A phenylalanine on one of the target's helices marks the site examined here, with side chains from both helices of the starting binder gathered around its ring. The target is a serine aminopeptidase S33 domain-containing protein from Emiliania huxleyi, and the binder is a 93-residue minibinder. All structures and effects come from a structure prediction model, and real binding may differ.

Target sequence: MAYFEALVRRHAARYDGCVLIVGSSMGATAALQHARLASRTLSFAPRVDLALSHGAFVPHAARAASLAAIANGLAELPASVVAVHVGAHNHVDALQVAAVPSSQAVHVVEHDTFHHNVPAHLESLGELVPLLRDEAFGVLRAHLSWKREL

Starting binder: GFVMYVNRFVDGNTLKVLIILTPADGSPDDYSVAYITATLDDDGNVTTTVDKRRYDDDGDDDDDDDDDDKFLDKMIDIFKNISEEELRDIKNQ

Backbone model:
Amino acid sequence: MAYFEALVRRHAARYDGCVLIVGSSMGATAALQHARLASRTLSFAPRVDLALSHGAFVPHAARAASLAAIANGLAELPASVVAVHVGAHNHVDALQVAAVPSSQAVHVVEHDTFHHNVPAHLESLGELVPLLRDEAFGVLRAHLSWKREL
Amino acid sequence: GFVMYVNRFVDGNTLKVLIILTPADGSPDDYSVAYITATLDDDGNVTTTVDKRRYDDDGDDDDDDDDDDKFLDKMIDIFKNISEEELRDIKNQ
Repeated sequence: MAYFEALVRRHAARYDGCVLIVGSSMGATAALQHARLASRTLSFAPRVDLALSHGAFVPHAARAASLAAIANGLAELPASVVAVHVGAHNHVDALQVAAVPSSQAVHVVEHDTFHHNVPAHLESLGELVPLLRDEAFGVLRAHLSWKREL
Repeated sequence: GFVMYVNRFVDGNTLKVLIILTPADGSPDDYSVAYITATLDDDGNVTTTVDKRRYDDDGDDDDDDDDDDKFLDKMIDIFKNISEEELRDIKNQ
């Protein structure tokens, strides 16, 4: 947790700009935990609640700590700056998305797939690069627009 | 993995982009960065530079088949292939 924040601050201090975080698979959970460091966050099929994915043997404290870290990462963010991507027909992943701590910052993007690996699904359709391009340039445009108003 | 970027215009004509790829476990000794510039000259030509670095403190330089590197390469390609039209659109926002 503290390591990634320090890494971001070290490299970002040399740049005056916006930050986009993209996480997939295990990185999707970490993206939510660090969303407060970014202007925009993309989280693909996160595993939020360990009890839903690992069953009854997950210690309660570890489950609670994971959920609390995500809630902290999402705290005090503007509306809809965190996009959670999920396959609409993957019921396990849908339960995980429903377990994301409630926050105005989060909106859900559903894709017509059963696959857990949403980026691979999008790539097979030729849609991954356009999505990432739109997000990356969208963040740039929003950032530069607010500077112009100052 | 994580991918993060930061960017800005320098002197109004150069977009600077930093991309950081880090493992989900947050290890300080295994991450990659890409430093990218895209410059629009007076003739409308776009010139790009890419400086990609891997940081690995364990001293083992085995080939890395990590799928995260392929994802990083996609993000690099997005900015490396930025068009004059896209640069002007971003600049004018």

The binder's first strand pairs with the target strand carrying L20 and V22. Its sheet covers the target helix bearing F4, L7 and H11, while its helices meet L132, R133 and the phenylalanine, F137. Each mutant is made from, and compared with, the best design so far, called the template. Replacements always refer to the binder.

## Strand 2 and the following loop

T22L/P28F scores about level with the template, here the starting design. Leucine keeps the threonine's contact with target F4 and also reaches L7. The new phenylalanine retains the proline's contacts with target Y3 and adds F4. This extra nonpolar coverage brings no predicted gain, and the template stays.

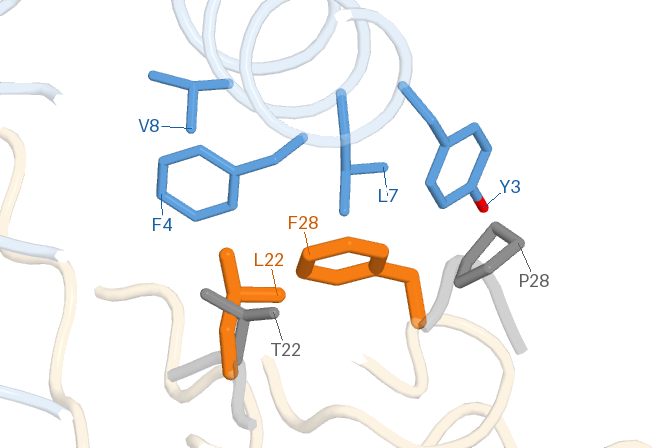
T22L/P28F near target Y3, F4, L7 and V8, with old side chains gray, new ones orange and target residues blue. In every panel, a dashed line is a polar contact in that particular model; the discussion ignores those that don't recur across predictions.

## Arginine in helix 2

V17A/I90R also leaves the score essentially unchanged. Binder I90 rests against target F137 and L140, whereas arginine only grazes L140, R141 and L144. Position 17 goes from no steady contact to a faint one with target Y15. Close nonpolar contact at position 90 seems dispensable in this pair.

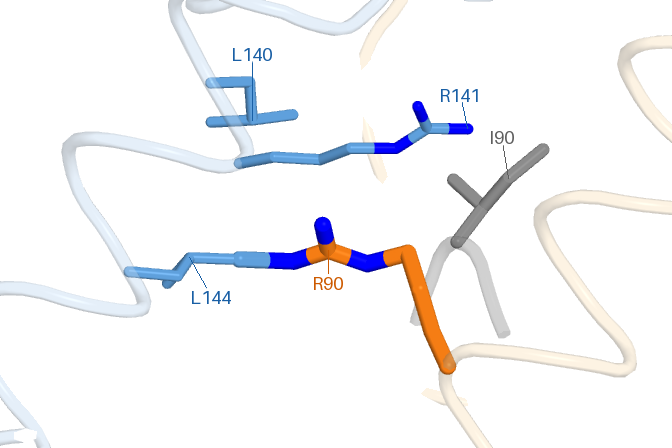
I90R near target L140, R141 and L144, with the old binder laid onto the new pose.

## Methionine in strand 1

Y5M/I90W is neither a better nor a poorer predicted binder. Binder Y5 pairs its backbone with target L20, lies against L20 and A136, and hydrogen-bonds to the A136 backbone. Methionine exchanges all this for target V8 and A12, while tryptophan keeps the isoleucine's partners. The new nonpolar contacts may offset those lost.

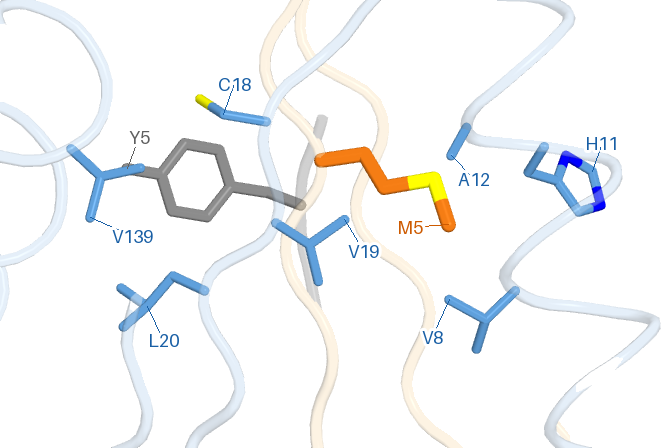
Y5M among target V8, A12, V19 and L20.

## Two positions on the pairing strand

With V3L/Y5F, the score again matches the template's. Leucine preserves the backbone hydrogen bond to target V22. Phenylalanine keeps the tyrosine's contacts except the hydrogen bond to target A136, which suggests that the hydroxyl contributes little.

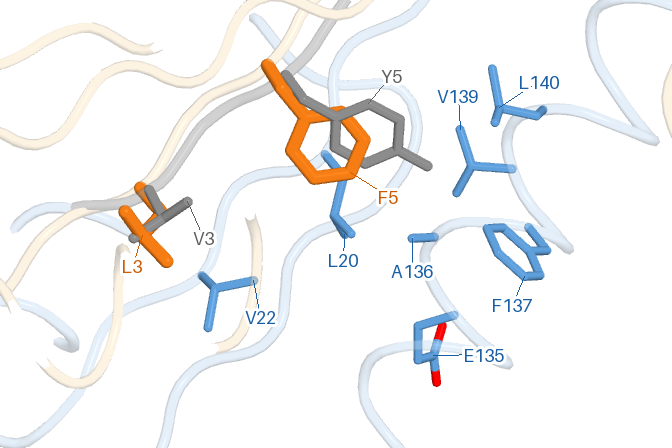
V3L/Y5F near target L20, V22, A136 and F137.

## Isoleucine at position 2, lysine at 86

F2I/E86K scores below the template. Binder F2 lies among target F4, I21, A30 and A31, but the smaller isoleucine meets only G27 and A30. Reversing the charge at 86 removes a salt bridge with target R133, and binder F71 also loses target V22 and L132. Either replacement could be responsible.

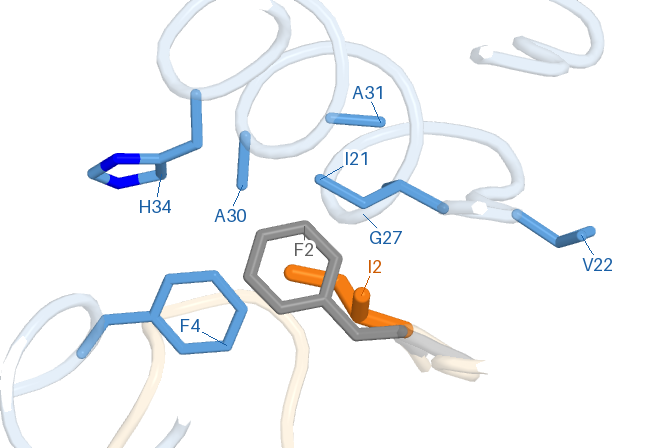
F2I near target F4, I21, G27, A30 and A31.

## Removing and adding a tyrosine

Y31L/E86Y is a poorer predicted binder. Leucine still touches target L7 and gains Y3, but cannot make the tyrosine's hydrogen bond to R10. Tyrosine at 86 spreads over target F137, L140 and L144 and gives up the R133 salt bridge. The pose shifts, changing the strand pairing. Both mutants lacking E86 score lower, hinting that its charge matters, although neither isolates it.

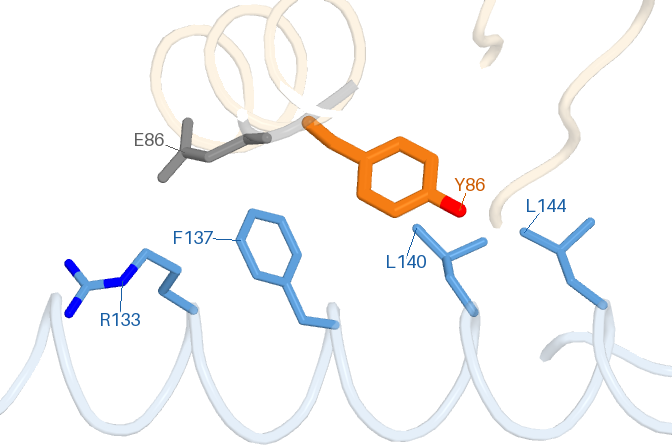
E86Y near target R133, F137, L140 and L144.

## Polar residues at 33 and 71

V33S/F71E falls below the template. Binder F71 lies against target V22 and L132, whereas glutamate finds no steady partner, and serine loses the valine's faint contact with target H11. The first strand's pairing also changes. A charge is poorly suited to this nonpolar patch, making F71E the likelier cause.

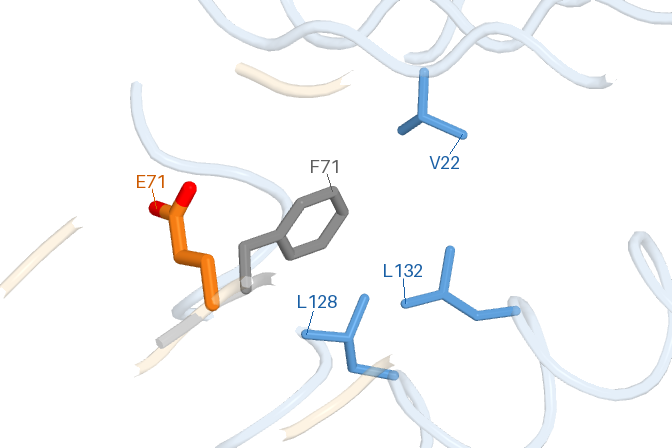
F71E near target V22, L128 and L132.

## Positions 5 and 24

Y5F/A24E scores on a par with the template. Glutamate keeps the alanine's contact with target M26. This time the phenylalanine faces target V8, A12 and V19 instead of L20 and A136. The same replacement thus appears in two arrangements with similar scores, so the strand's placement may be loosely defined.

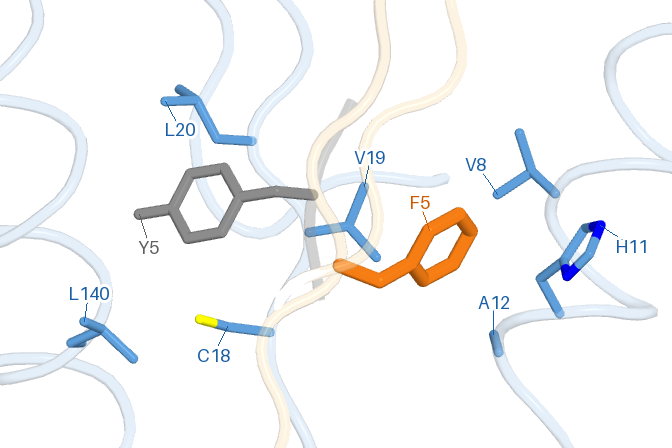
Y5F among target V8, A12, V19 and L20.

## Tryptophan at position 2, glutamate at 78

F2W/I78E is a poorer predicted binder than the template. Tryptophan loses the phenylalanine's partners and only brushes target V22 and G27, perhaps because it is too bulky. Binder I78 spans target V129, L132, R133 and F137; glutamate forms a salt bridge with R133 but abandons L132 and F137. The new charge pair apparently cannot repay the combined loss of nonpolar contact.

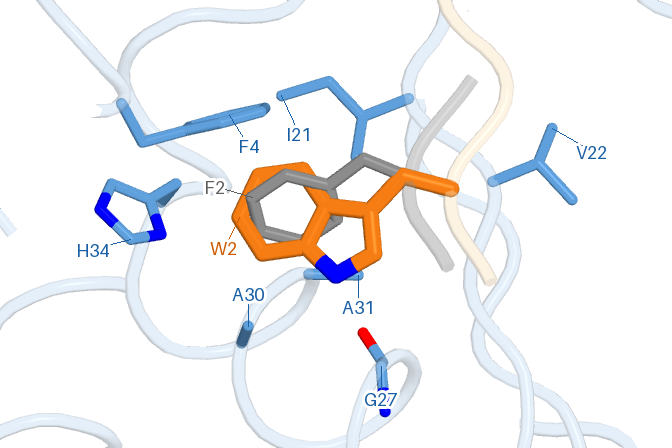
W2, from the F2W replacement, near target F4, I21, V22 and G27.

## Smaller side chains at 9 and 15

For F9I/L15V, the score is below the template's. Isoleucine loses the phenylalanine's contact with target L144, and valine scarcely reaches target L140, which the leucine touches. Binder I90 also leaves target F137. Shortening both side chains plausibly loosens the fit along this helix. The starting design remains the template.

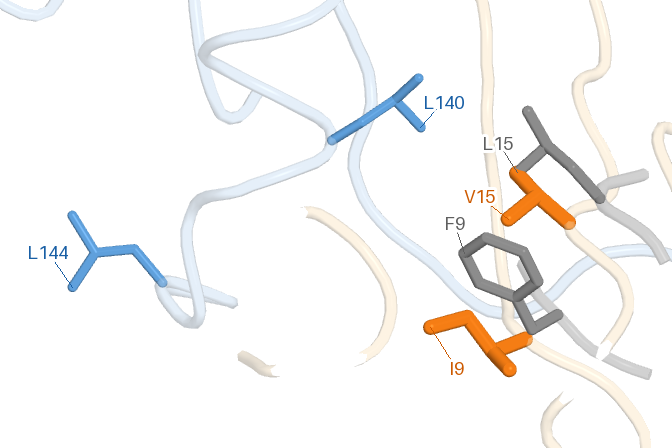
F9I/L15V near target L140 and L144.

## Two replacements in helix 1

K70R/N81D scores above the template and replaces it. Neither position has a steady target contact before or after, so direct contacts do not explain the gain. The pose shifts: binder F2 leaves target F4 and A30 for V22 and S24, pairing its backbone with S24, and binder V3 loses its hydrogen bond to target V22. A similar pairing appears in the lower-scoring Y31L/E86Y, so it is no guarantee of improvement.

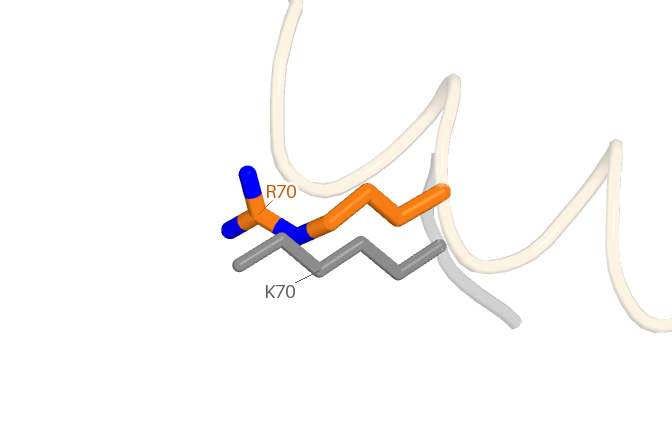
K70R, with the old binder laid onto the new pose and no target residue close enough to be drawn.

## Lysine at position 9, tyrosine at 64

F9K/D64Y is a better predicted binder and becomes the template. In the shifted pose, binder F9 lies against target Y15 and G17. Lysine keeps the Y15 contact and adds a salt bridge with target D16, a good match for a loop offering both a ring and an acid. Position 64 has no steady contact in either form. The salt bridge is the likelier explanation, though an indirect effect of D64Y is possible.

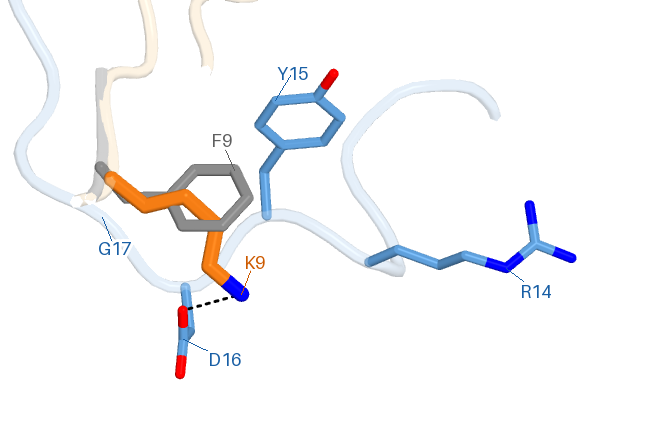
F9K beside target R14, Y15, D16 and G17.

## Positions 7 and 93

N7L/Q93H scores much the same as the new template and is not kept. Binder N7 hydrogen-bonds to the backbone of target Y15 and G17; leucine instead makes nonpolar contacts with these residues, A12 and C18. Histidine sits more closely against target R141 than glutamine does. The gains and losses may roughly cancel.

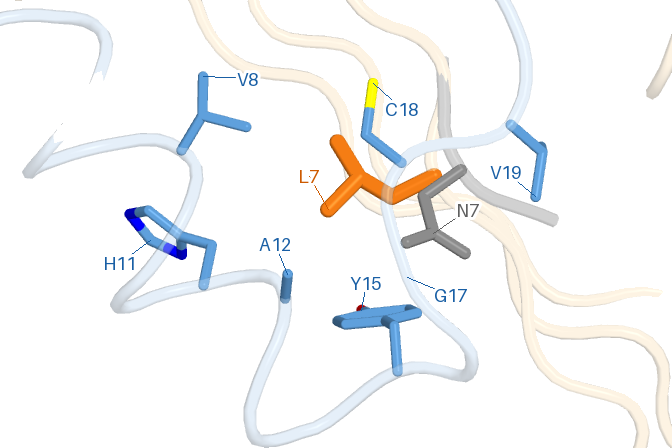
N7L among target A12, Y15, G17, C18 and V19.

## Isoleucines in the sheet

No clear change in score follows V6I/T22I. Isoleucine at 6 keeps the backbone bond to target L20, adds one to V19 and touches both residues. At 22, it keeps target F4 and trades M1 for L7. As with T22L, reaching L7 brings no evident benefit, and the template is unchanged.

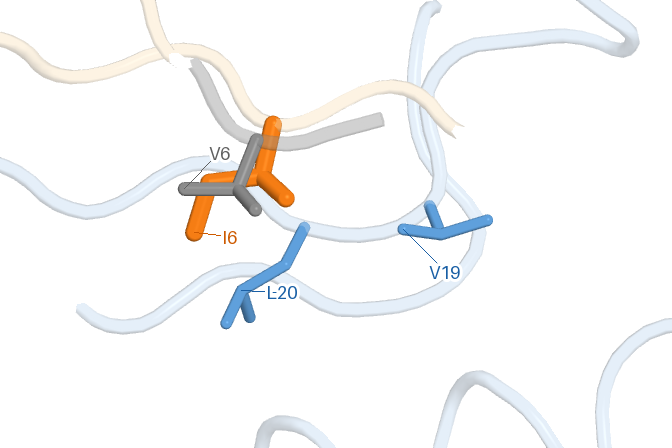
V6I beside target V19 and L20.

## Valine at position 22, isoleucine at 74

T22V/K74I scores above the template and is carried forward. Valine resembles threonine in shape and keeps its contacts with target M1 and F4, but offers them a methyl group in place of a hydroxyl. Isoleucine gives up the lysine's salt bridge with target E123 and only skims that residue, L128, V129 and L132, while binder R70 now meets E123. A better nonpolar match may explain the gain, but neither replacement is tested alone.

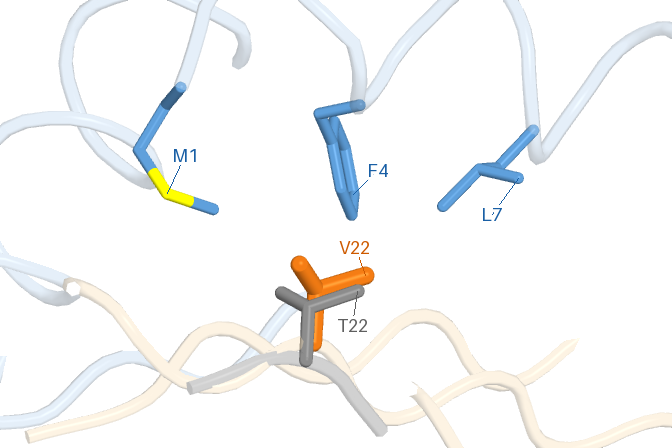
T22V near target M1, F4 and L7.

## Charges at 9 and 17

K9R/V17E is a far poorer predicted binder. Arginine still touches target Y15 but loses the salt bridge with D16, despite keeping the positive charge. Glutamate loses the valine's slight contact with target Y15, and binder V3 leaves target M1, A30 and A31. Since V17A is tolerated earlier, the charge at 17 may disturb the binder's sheet, though the arginine could share the blame.

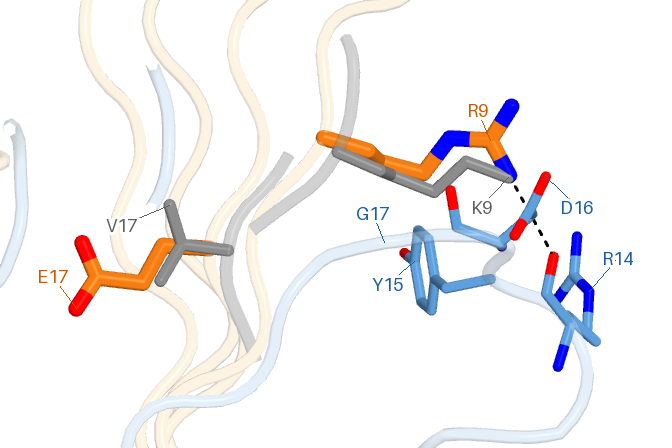
K9R/V17E near target R14, Y15, D16 and G17.

## Tryptophan at position 8, glutamate at 93

R8W/Q93E scores below the template. Binder R8 pairs with target C18 and hydrogen-bonds to the A136 backbone. Tryptophan reaches target L140, H143 and L144, but loses the A136 bond and pairs with G17 instead. Glutamate largely withdraws from target L140, R141 and L144, and binder K9 loses its salt bridge with target D16. The ring's added contacts seem insufficient to cover these losses.

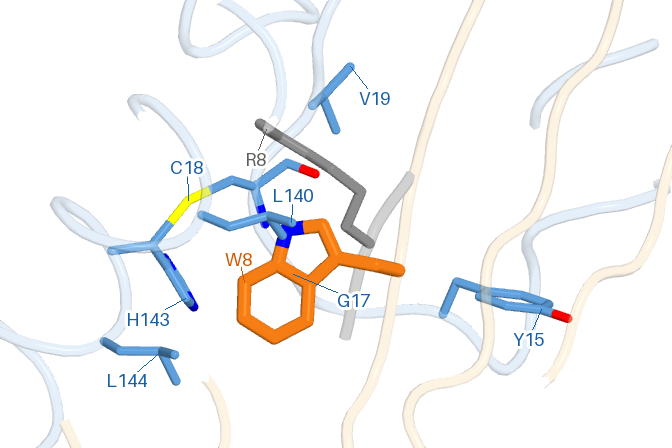
R8W near target G17, C18, L140, H143 and L144.

## Positions 4 and 89

M4F/D89L scores far below the template. Phenylalanine keeps the methionine's backbone bond and contact with target V22, and leucine lies closer to target R141 than the aspartate does. These contacts do not explain the fall. Nearby, however, binder F2 loses target V22 and binder V3 loses target A30 and A31, suggesting that the rigid ring may unsettle the start of the strand.

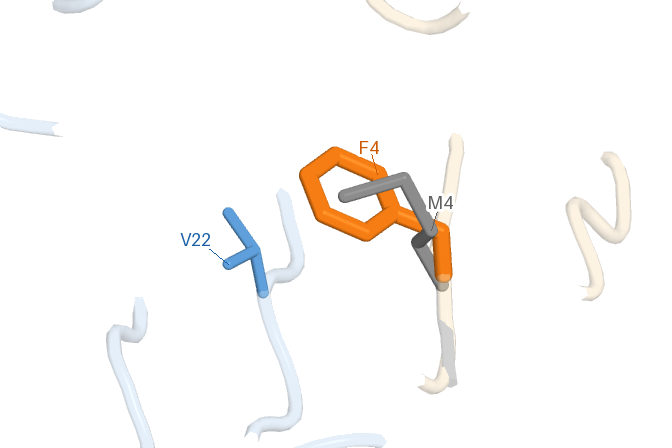
M4F beside target V22.

## What the target wants

The best design overall combines F9K/T22V/D64Y/K70R/K74I/N81D. It is a far better predicted binder than the starting design, and its interface is modelled with confidence.

Final binder: GFVMYVNRKVDGNTLKVLIILVPADGSPDDYSVAYITATLDDDGNVTTTVDKRRYDDDGDDDDYDDDDDRFLDIMIDIFKDISEEELRDIKNQ

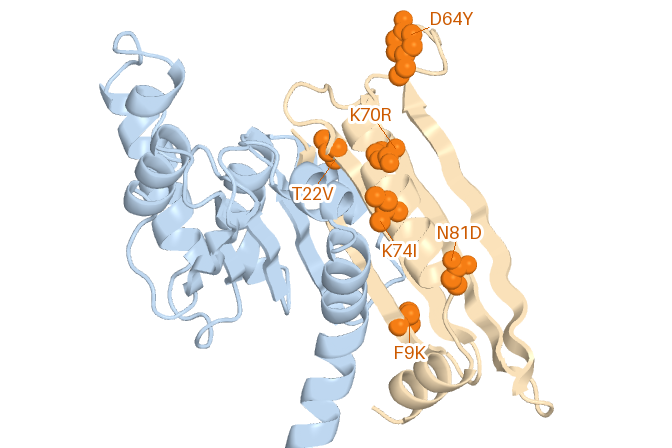
The final complex, with the target pale blue, the binder pale orange and side chains that differ from the start as orange spheres.

The predictions favor a first strand whose backbone at binder positions 2, 4, 6 and 8 pairs with target S24, V22, L20 and C18. They favor keeping phenylalanine at 2, methionine at 4 and arginine at 8, with a small nonpolar residue at 3 against target A30 and A31. That last contact is lost in both of the steepest falls. Valine at binder position 22 suits target M1 and F4, while binder Y31 covers target L7 and H11.

On the helical side, the predictions favor nonpolar residues at binder positions 71 and 78, over target V22, L132 and F137. Around these, binder K9, R70 and E86 form salt bridges with target D16, E123 and R133, respectively. Binder positions 5 and 90 appear more tolerant.

The changes to avoid are glutamate at binder positions 17, 71 or 78, larger rings at 2, 4 or 8, and loss of the acid at 86. Because every mutant carries two replacements, these preferences are inferences about individual positions rather than isolated effects.